A glutamate bordering a patch of leucine and isoleucine side chains stands out at this site on a prefoldin subunit from Colletotrichum. The starting design, a 68-residue minibinder with two helices, pairs that glutamate with an arginine and covers the nonpolar surface nearby. All structures and effects here are computed, and none comes from a binding measurement.

Target sequence: MSIPNQALEKLIREIESQAIVAQQQIGQARTQMTAKQREMRMVRLTLDEVSSLPSDLNVYEGVGKMFIALPTPQLTQKLEGQIKDREGEVEKLSQKLHYLETTYKNSRQHIDQMLKAQS

Starting binder: MSDDDDDDAEELAEEERRNFREFLRSAAARIARSHGLSDDDRKDLIRFVREIIRAHDEDLEEAEEEDD

Predicted structure:
């Protein structure tokens, strides 16, 4: 390997900068995943309460300054759909988090390898 | 029955993989040009970058297998 030290040092700095970007993306993904898990828990609690109501009751849902009456079976189906949607969103965020964590780890290992080769 | 969520996650991982490869290739090209590397030195830098990309792809394959 006969690469000039200045070129190798520049490449190391470029990889290190990419590792910093990945760390920021990891933080954003963790925040998004936590928020989605909270939303999913709230929807499950609401579904549990609605499921205990008689099916012939109408439950009002606030929409701005208006209220929309939903029959209990229709509200239950809506909440079940929201849970399924949130589960999909959590899976996508979990996979993104795993990829970003792997990328960050690999970037640091490559920097370490390049430093050893320079010595 | 929707499998769209799984397909979306695979697209995101592949896009990030491609972004990393493009980043390294672009950095090598910029560095070879800005430092006036000889043809032999440029080939050595490209080989080094290619080896980093290969090691990164192998680490990602191991991580994906753990998720399966």
């Amino acid at each position: 390997m006969s690469i000039p030290n200045q070129a190798l040092e520049k490449l190391i700095r470029e990889i290190e900068s990419q590792a910093i970007v990945a760390q920021q993306q990891i933080g954003q993904a963790r925040t998004q995943m936590t928020a989605k898990q909270r939303e999913m828990r709230m929807v499950r609690l609401t579904l549990d309460e609605v499921s205990s109501l008689p099916s012939d009751l109408n439950v009002y849902e606030g929409v701005g300054k208006m209220f929309i009456a939903l029959p209990t079976p229709q509200l239950t189906q809506k909440l079940e759909g929201q849970i399924k949607d949130r589960e999909g969103e959590v899976e996508k965020l979990s996979q993104k988090l795993h990829y970003l964590e792997t990328t960050y780890k690999n970037s640091r290992q490559h920097i370490d390898q390049m430093l050893k080769a320079q010595s | 029955m929707s499998d769209d969520d799984d397909d979306d996650a695979e697209e995101l991982a592949e896009e990030e993989r491609r972004n990393f490869r493009e980043f390294l290739r672009s950095a090598a090209a910029r560095i070879a040009r800005s430092h006036g590397l000889s043809d032999d030195d440029r080939k050595d830098l490209i080989r080094f970058v290619r080896e980093i990309i290969r090691a990164h792809d192998e680490d990602l394959e191991e991580a994906e297998e753990e998720d399966d």

Each round applies swaps to the reference, the best binder so far, which is initially the starting design.

## Round 1

With F23L and I31M, the predicted hold on the target is looser than the reference's. In the binder's first helix, F23 lies against target E14, I15 and Q18, and I31 against target A7, K10 and L11. Both replacements are nonpolar but differently shaped. The variant has no reliable pose, so its contacts cannot explain the loss.

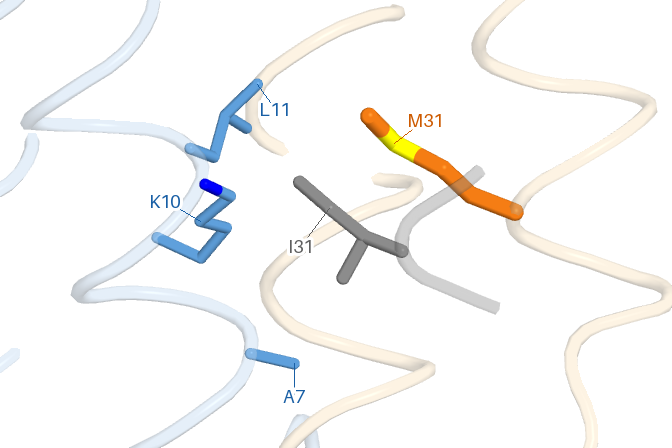
I31M beside target A7, K10 and L11, with the old side chain gray, the new one orange and target residues blue. Each close-up shows one of several predicted models, with close polar atoms joined by dashes; the text follows the consensus of the predictions, so the two can differ.

## Round 2

Scoring H35I with L45G suggests poorer binding. Binder H35 meets target Q6 and K10, while L45, in the second helix, covers target I3. The variant cannot be placed with confidence. Glycine removes a packing side chain and tends to weaken helices, but either swap could be responsible.

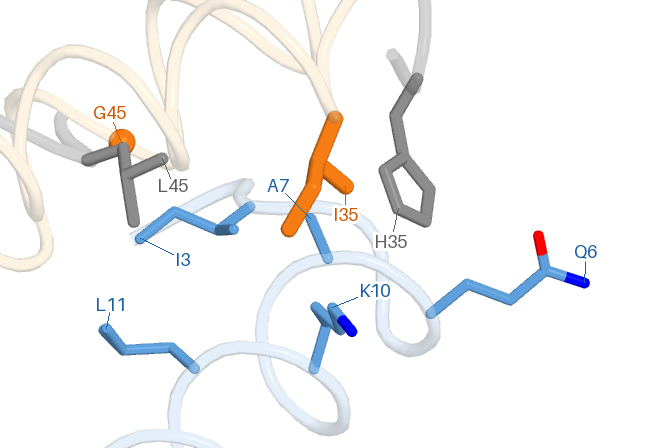
H35I and L45G near target I3, Q6 and K10.

## Round 3

Consider D59E. Predicted affinity stays about level, and the reference is retained. In the second helix, the aspartate only grazes target T102 and N106. The longer glutamate rests against N106, but binder I52 loses target M114, so the changes may cancel.

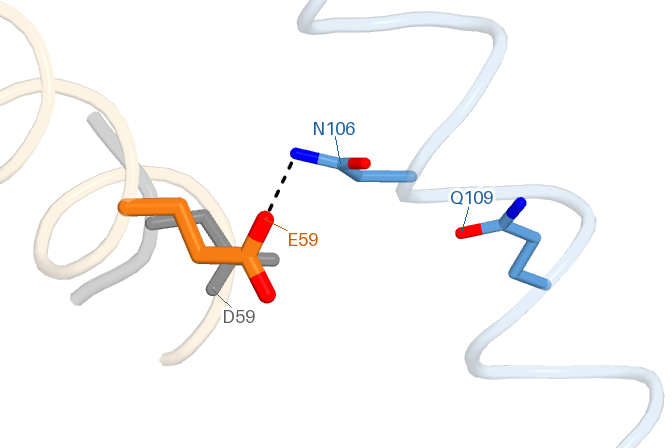
D59E with target N106 and Q109.

## Round 4

The binder with R17W and H56L is expected to bind less avidly than the reference. R17, in the first helix, has no lasting target contact, whereas H56, in the second, leans on target T103. Both swaps add nonpolar surface, but no trustworthy pose emerges to show what it meets.

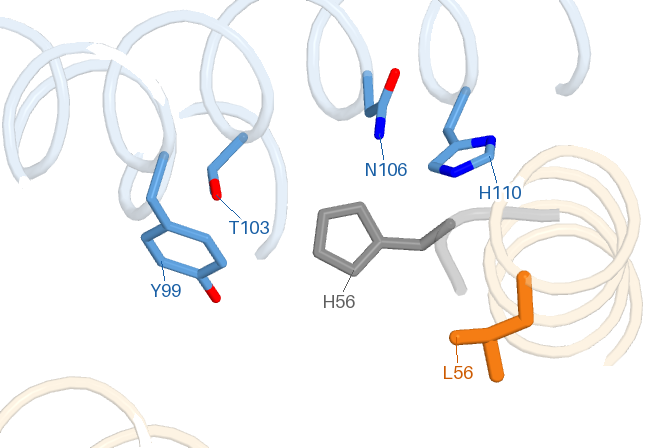
H56L near target Y99, T103 and N106.

## Round 5

The modelled complex bearing R17Y and F48E is likely looser than the reference's. Binder R17 has no steady contact to lose, but F48, in the second helix, sits among target M1, I3, L8, L11 and M114. A carboxylate plausibly suits this greasy patch poorly, although the pose is uncertain and neither swap is isolated.

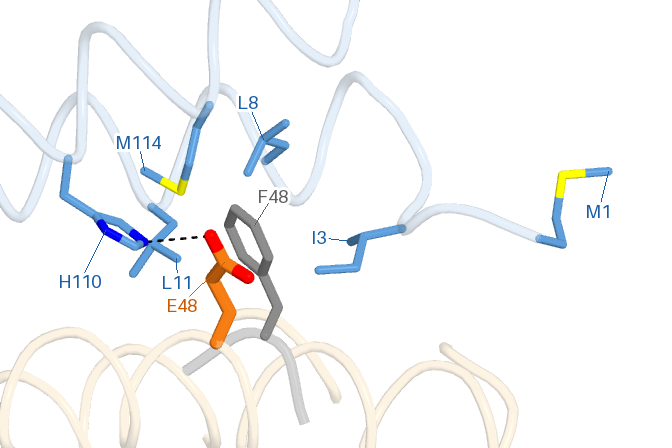
F48E with target I3, L8, L11 and M114.

## Round 6

The L37R mutant is predicted to bind less avidly than the reference. From the loop between the binder's helices, L37 contacts target P4 and A7. These small nonpolar residues offer arginine no charge partner, a possible explanation that the variant's unreliable pose cannot confirm.

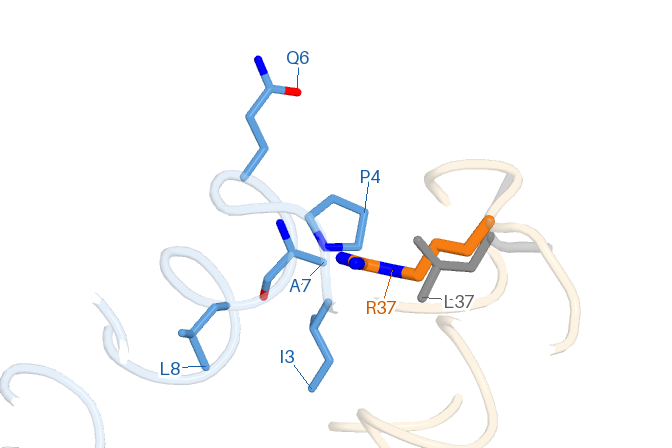
L37R near target P4 and A7.

## Round 7

With I31Y and L45M, the computed hold is looser than the reference's. The swaps alter the binder's packing against target A7, K10 and L11, and against target I3, respectively. Tyrosine may be too bulky here, but no dependable pose is available, and the methionine could also contribute.

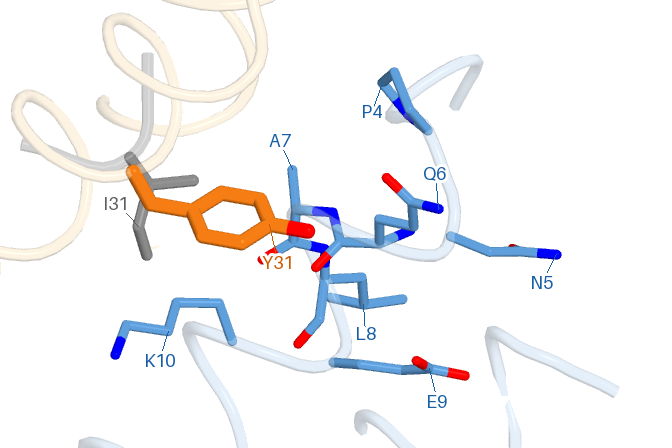
I31Y near target A7 and K10.

## Round 8

Scoring H35K with D41L suggests poorer binding. Binder H35 lies against target Q6 and K10, and D41, early in the second helix, against target P4. The new lysine might repel K10, though the variant's placement is too uncertain to tell.

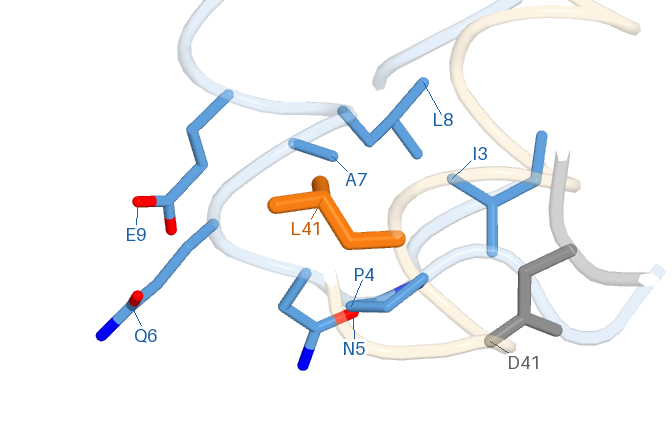
D41L near target I3 and P4.

## Round 9

Consider H35L with D67E. Predicted affinity is raised, and this variant becomes the reference. L35 keeps target Q6 and K10 and adds A7, which binder L37 gives up. In the binder's tail, D67 brushes target H98, while E67 has no steady partner. Binder L12, V49 and I52 also gain target K92, L11 and I111, respectively.

Leucine plausibly fits the alanine and the aliphatic stem of the lysine, though neither swap is tested alone. The earlier isoleucine at 35 came with L45G, so the two side chains cannot be ranked.

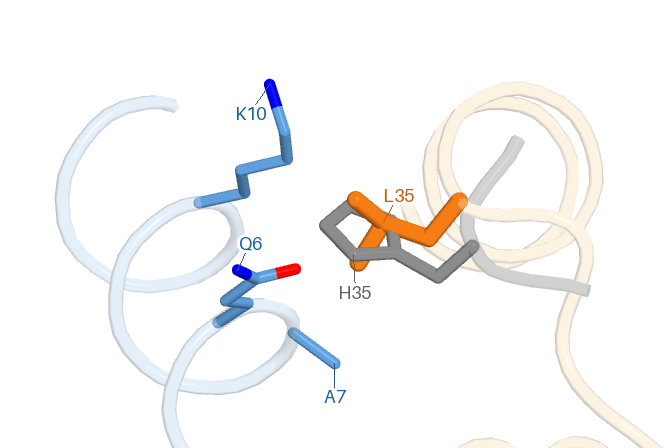
H35L with target Q6, A7 and K10.

## Round 10

The binder with A9I is expected to bind far more avidly, and it becomes the reference. Early in the first helix, alanine touches target Q95, whereas isoleucine lies against K96 and L97 in a shifted pose. Binder E10 forms a salt bridge with target K96, and binder L12 and A13 reach target L100. The binder's contacts with target K92, and that of its E16 with target Y99, are lost. The larger nonpolar side chain appears to anchor this end of the helix on a leucine-rich surface.

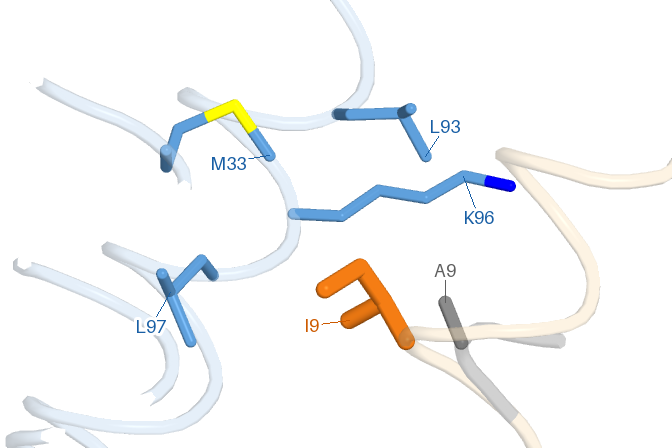
A9I with target L93, K96 and L97.

## Round 11

The modelled complex bearing D6K and F48A is likely far looser than the reference's. D6, in the binder's N-terminal loop, contacts target L93, while K6 finds no stable partner. Alanine at 48 retains target I3 and M114 but loses L11, L115 and Q118. The pose shifts, parting binder I9 and E10 from their partners at target K96 and L97. An underfilled patch at 48 is a plausible cause, though D6K may share the blame.

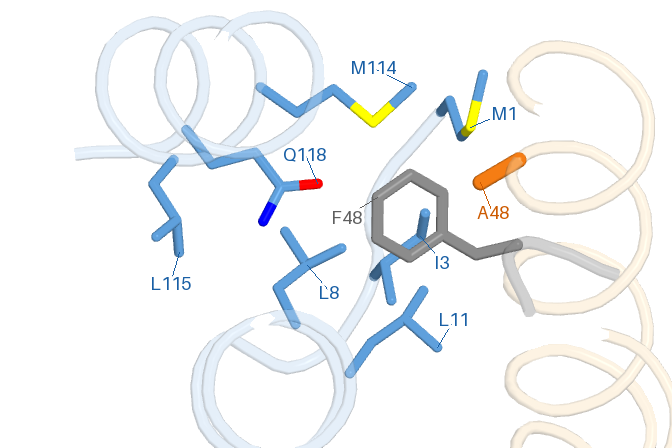
F48A with target I3, L11, M114 and L115.

## Round 12

The I31V, L60K mutant is predicted to bind far less avidly than the reference. The shorter valine keeps target A7 and K10 but misses L11. At the end of the second helix, L60 rests on target T103, whereas lysine only skims N106. Binder S34 gains a hydrogen bond to target K10, but the pose moves and binder I9 and E10 lose their hold around target K96. Both swaps reduce nonpolar packing, and either may matter.

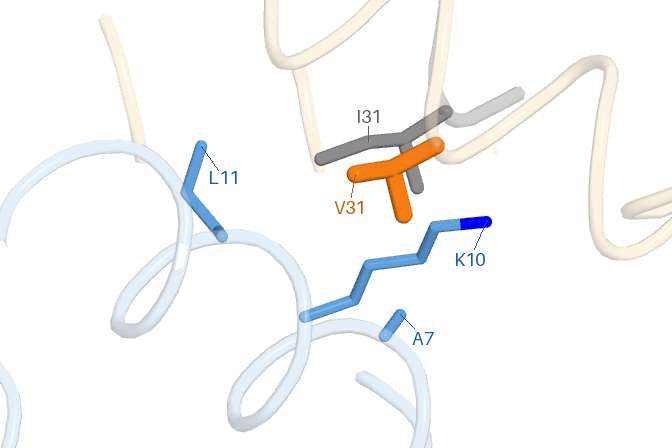
I31V with target A7, K10 and L11.

## Round 13

With F48R, the predicted hold is far looser than the reference's. Phenylalanine covers target I3, L11, M114, L115 and Q118, while arginine scarcely reaches I3 and M114. The binder shifts, and its I9 and E10 again lose their grip around target K96. This lone swap, consistent with the glutamate and alanine variants, suggests that position 48 needs a large nonpolar side chain.

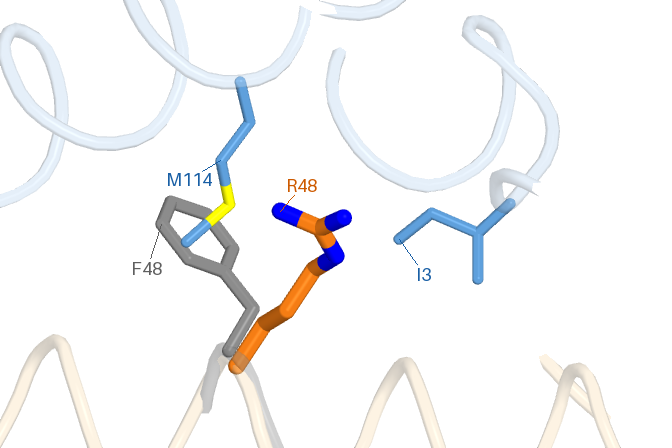
F48R with target I3 and M114.

## Round 14

Scoring F23M with E51R suggests better binding, and the variant becomes the reference. M23 keeps target E14 and Q18 and adds I15. In the second helix, E51 only brushes target M114, whereas R51 lies against both M1 and M114. Binder D59 gains a hydrogen bond to target S107. Long, flexible side chains may follow these surfaces more closely, but the credit cannot be divided.

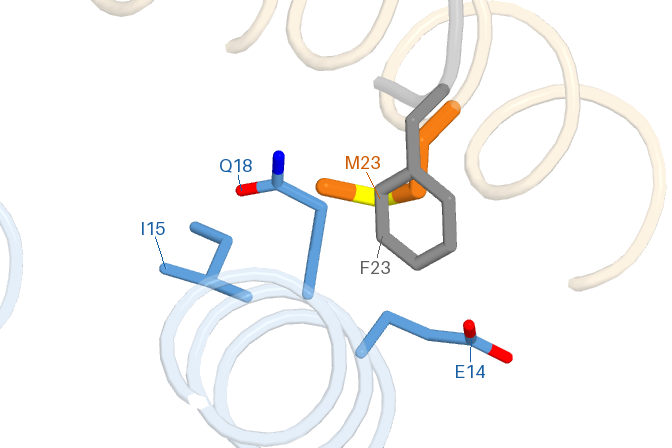
F23M with target E14, I15 and Q18.

## Round 15

Consider R51W. Predicted affinity falls sharply relative to the reference. Tryptophan gives up target M1 and M114 and makes only glancing contact with H110. As the pose shifts, binder I9 moves from target K96 and L97 to E91 and Q95, and binder L12 loses target I26. Arginine's slender stem apparently fits the methionines better than a rigid ring or the shorter glutamate.

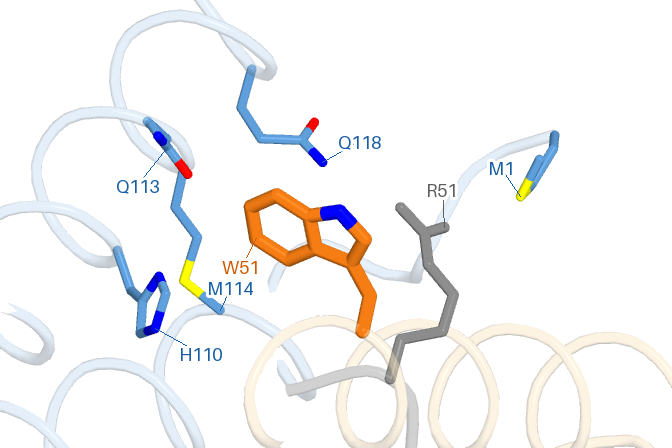
R51W with target M1, H110 and M114.

## Round 16

The binder with E16Q and F20L is expected to bind less avidly than the reference. Both positions lie in the first helix. E16 rests on target Y104, while Q16 instead meets target A22 and hydrogen-bonds to Q25. F20 packs against target Q18 and I111, which leucine only just reaches. Binder I9 also trades target L97 for L93. The new hydrogen bond may not repay the lost packing.

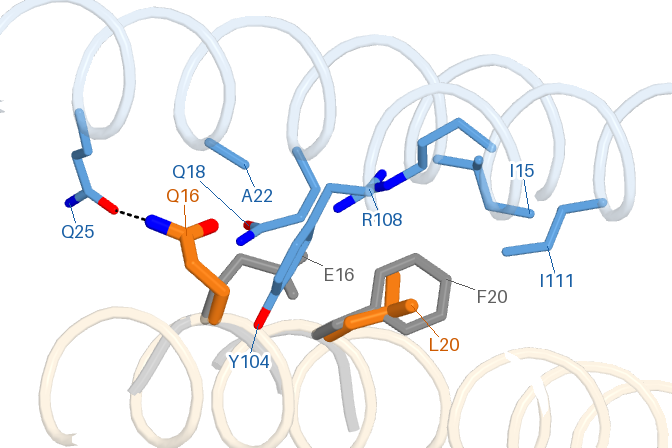
E16Q and F20L with target Q18, Q25, Y104 and I111.

## Round 17

The modelled complex bearing F20W and E62Q is likely far looser than the reference's. W20 leaves target Q18 and I111 for T103 and S107. In the binder's tail, E62 makes a backbone hydrogen bond to target Y99, while Q62 has no persistent contact. The pose changes, and binder I9 and L12 lose target K96, L97 and I26. Tryptophan may be too large here, although its effect is not isolated.

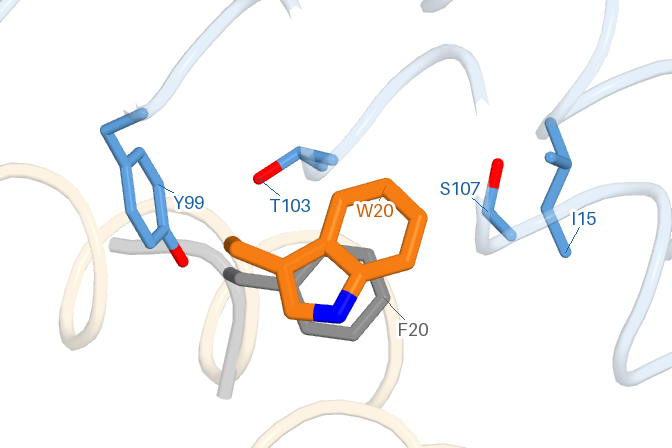
F20W with target T103 and S107.

## What the predictions favor

The overall best is the round 14 design, carrying A9I, F23M, H35L, E51R and D67E. It has a confidently modelled interface and is predicted to bind far better than the start.

Final binder: MSDDDDDDIEELAEEERRNFREMLRSAAARIARSLGLSDDDRKDLIRFVRRIIRAHDEDLEEAEEEED

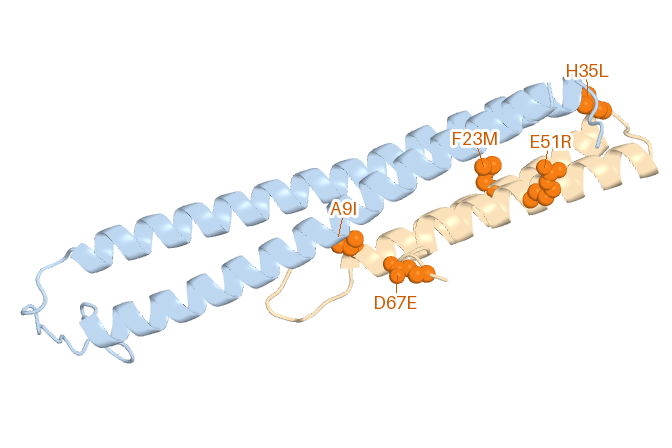
The final complex, with the target pale blue, the binder pale orange and side chains that differ from the start as orange spheres.

The predictions favor well-fitted nonpolar packing along both binder helices. The best-supported choices are isoleucine at 9 against target K96, L97 and L100, phenylalanine at 48 against target I3, L11 and L115, and a long, flexible arginine at 51 against target M1 and M114. Paired swaps more tentatively support phenylalanine at 20 on target Q18 and I111, methionine at 23 on target I15, isoleucine at 31 on target L11, and leucine at 35 on target A7. Among the polar contacts, binder R30 forms a salt bridge with target E14, and binder H56 and D59 hydrogen-bond to target S107.

The predictions disfavor charge at 37 or 48, tryptophan at 51 and, less certainly, shrinking or enlarging the side chains at 20 and 31 or shrinking that at 48. Every large predicted loss comes with a shifted pose that pulls binder I9 off target K96 and L97, so a swap is best judged across the whole interface.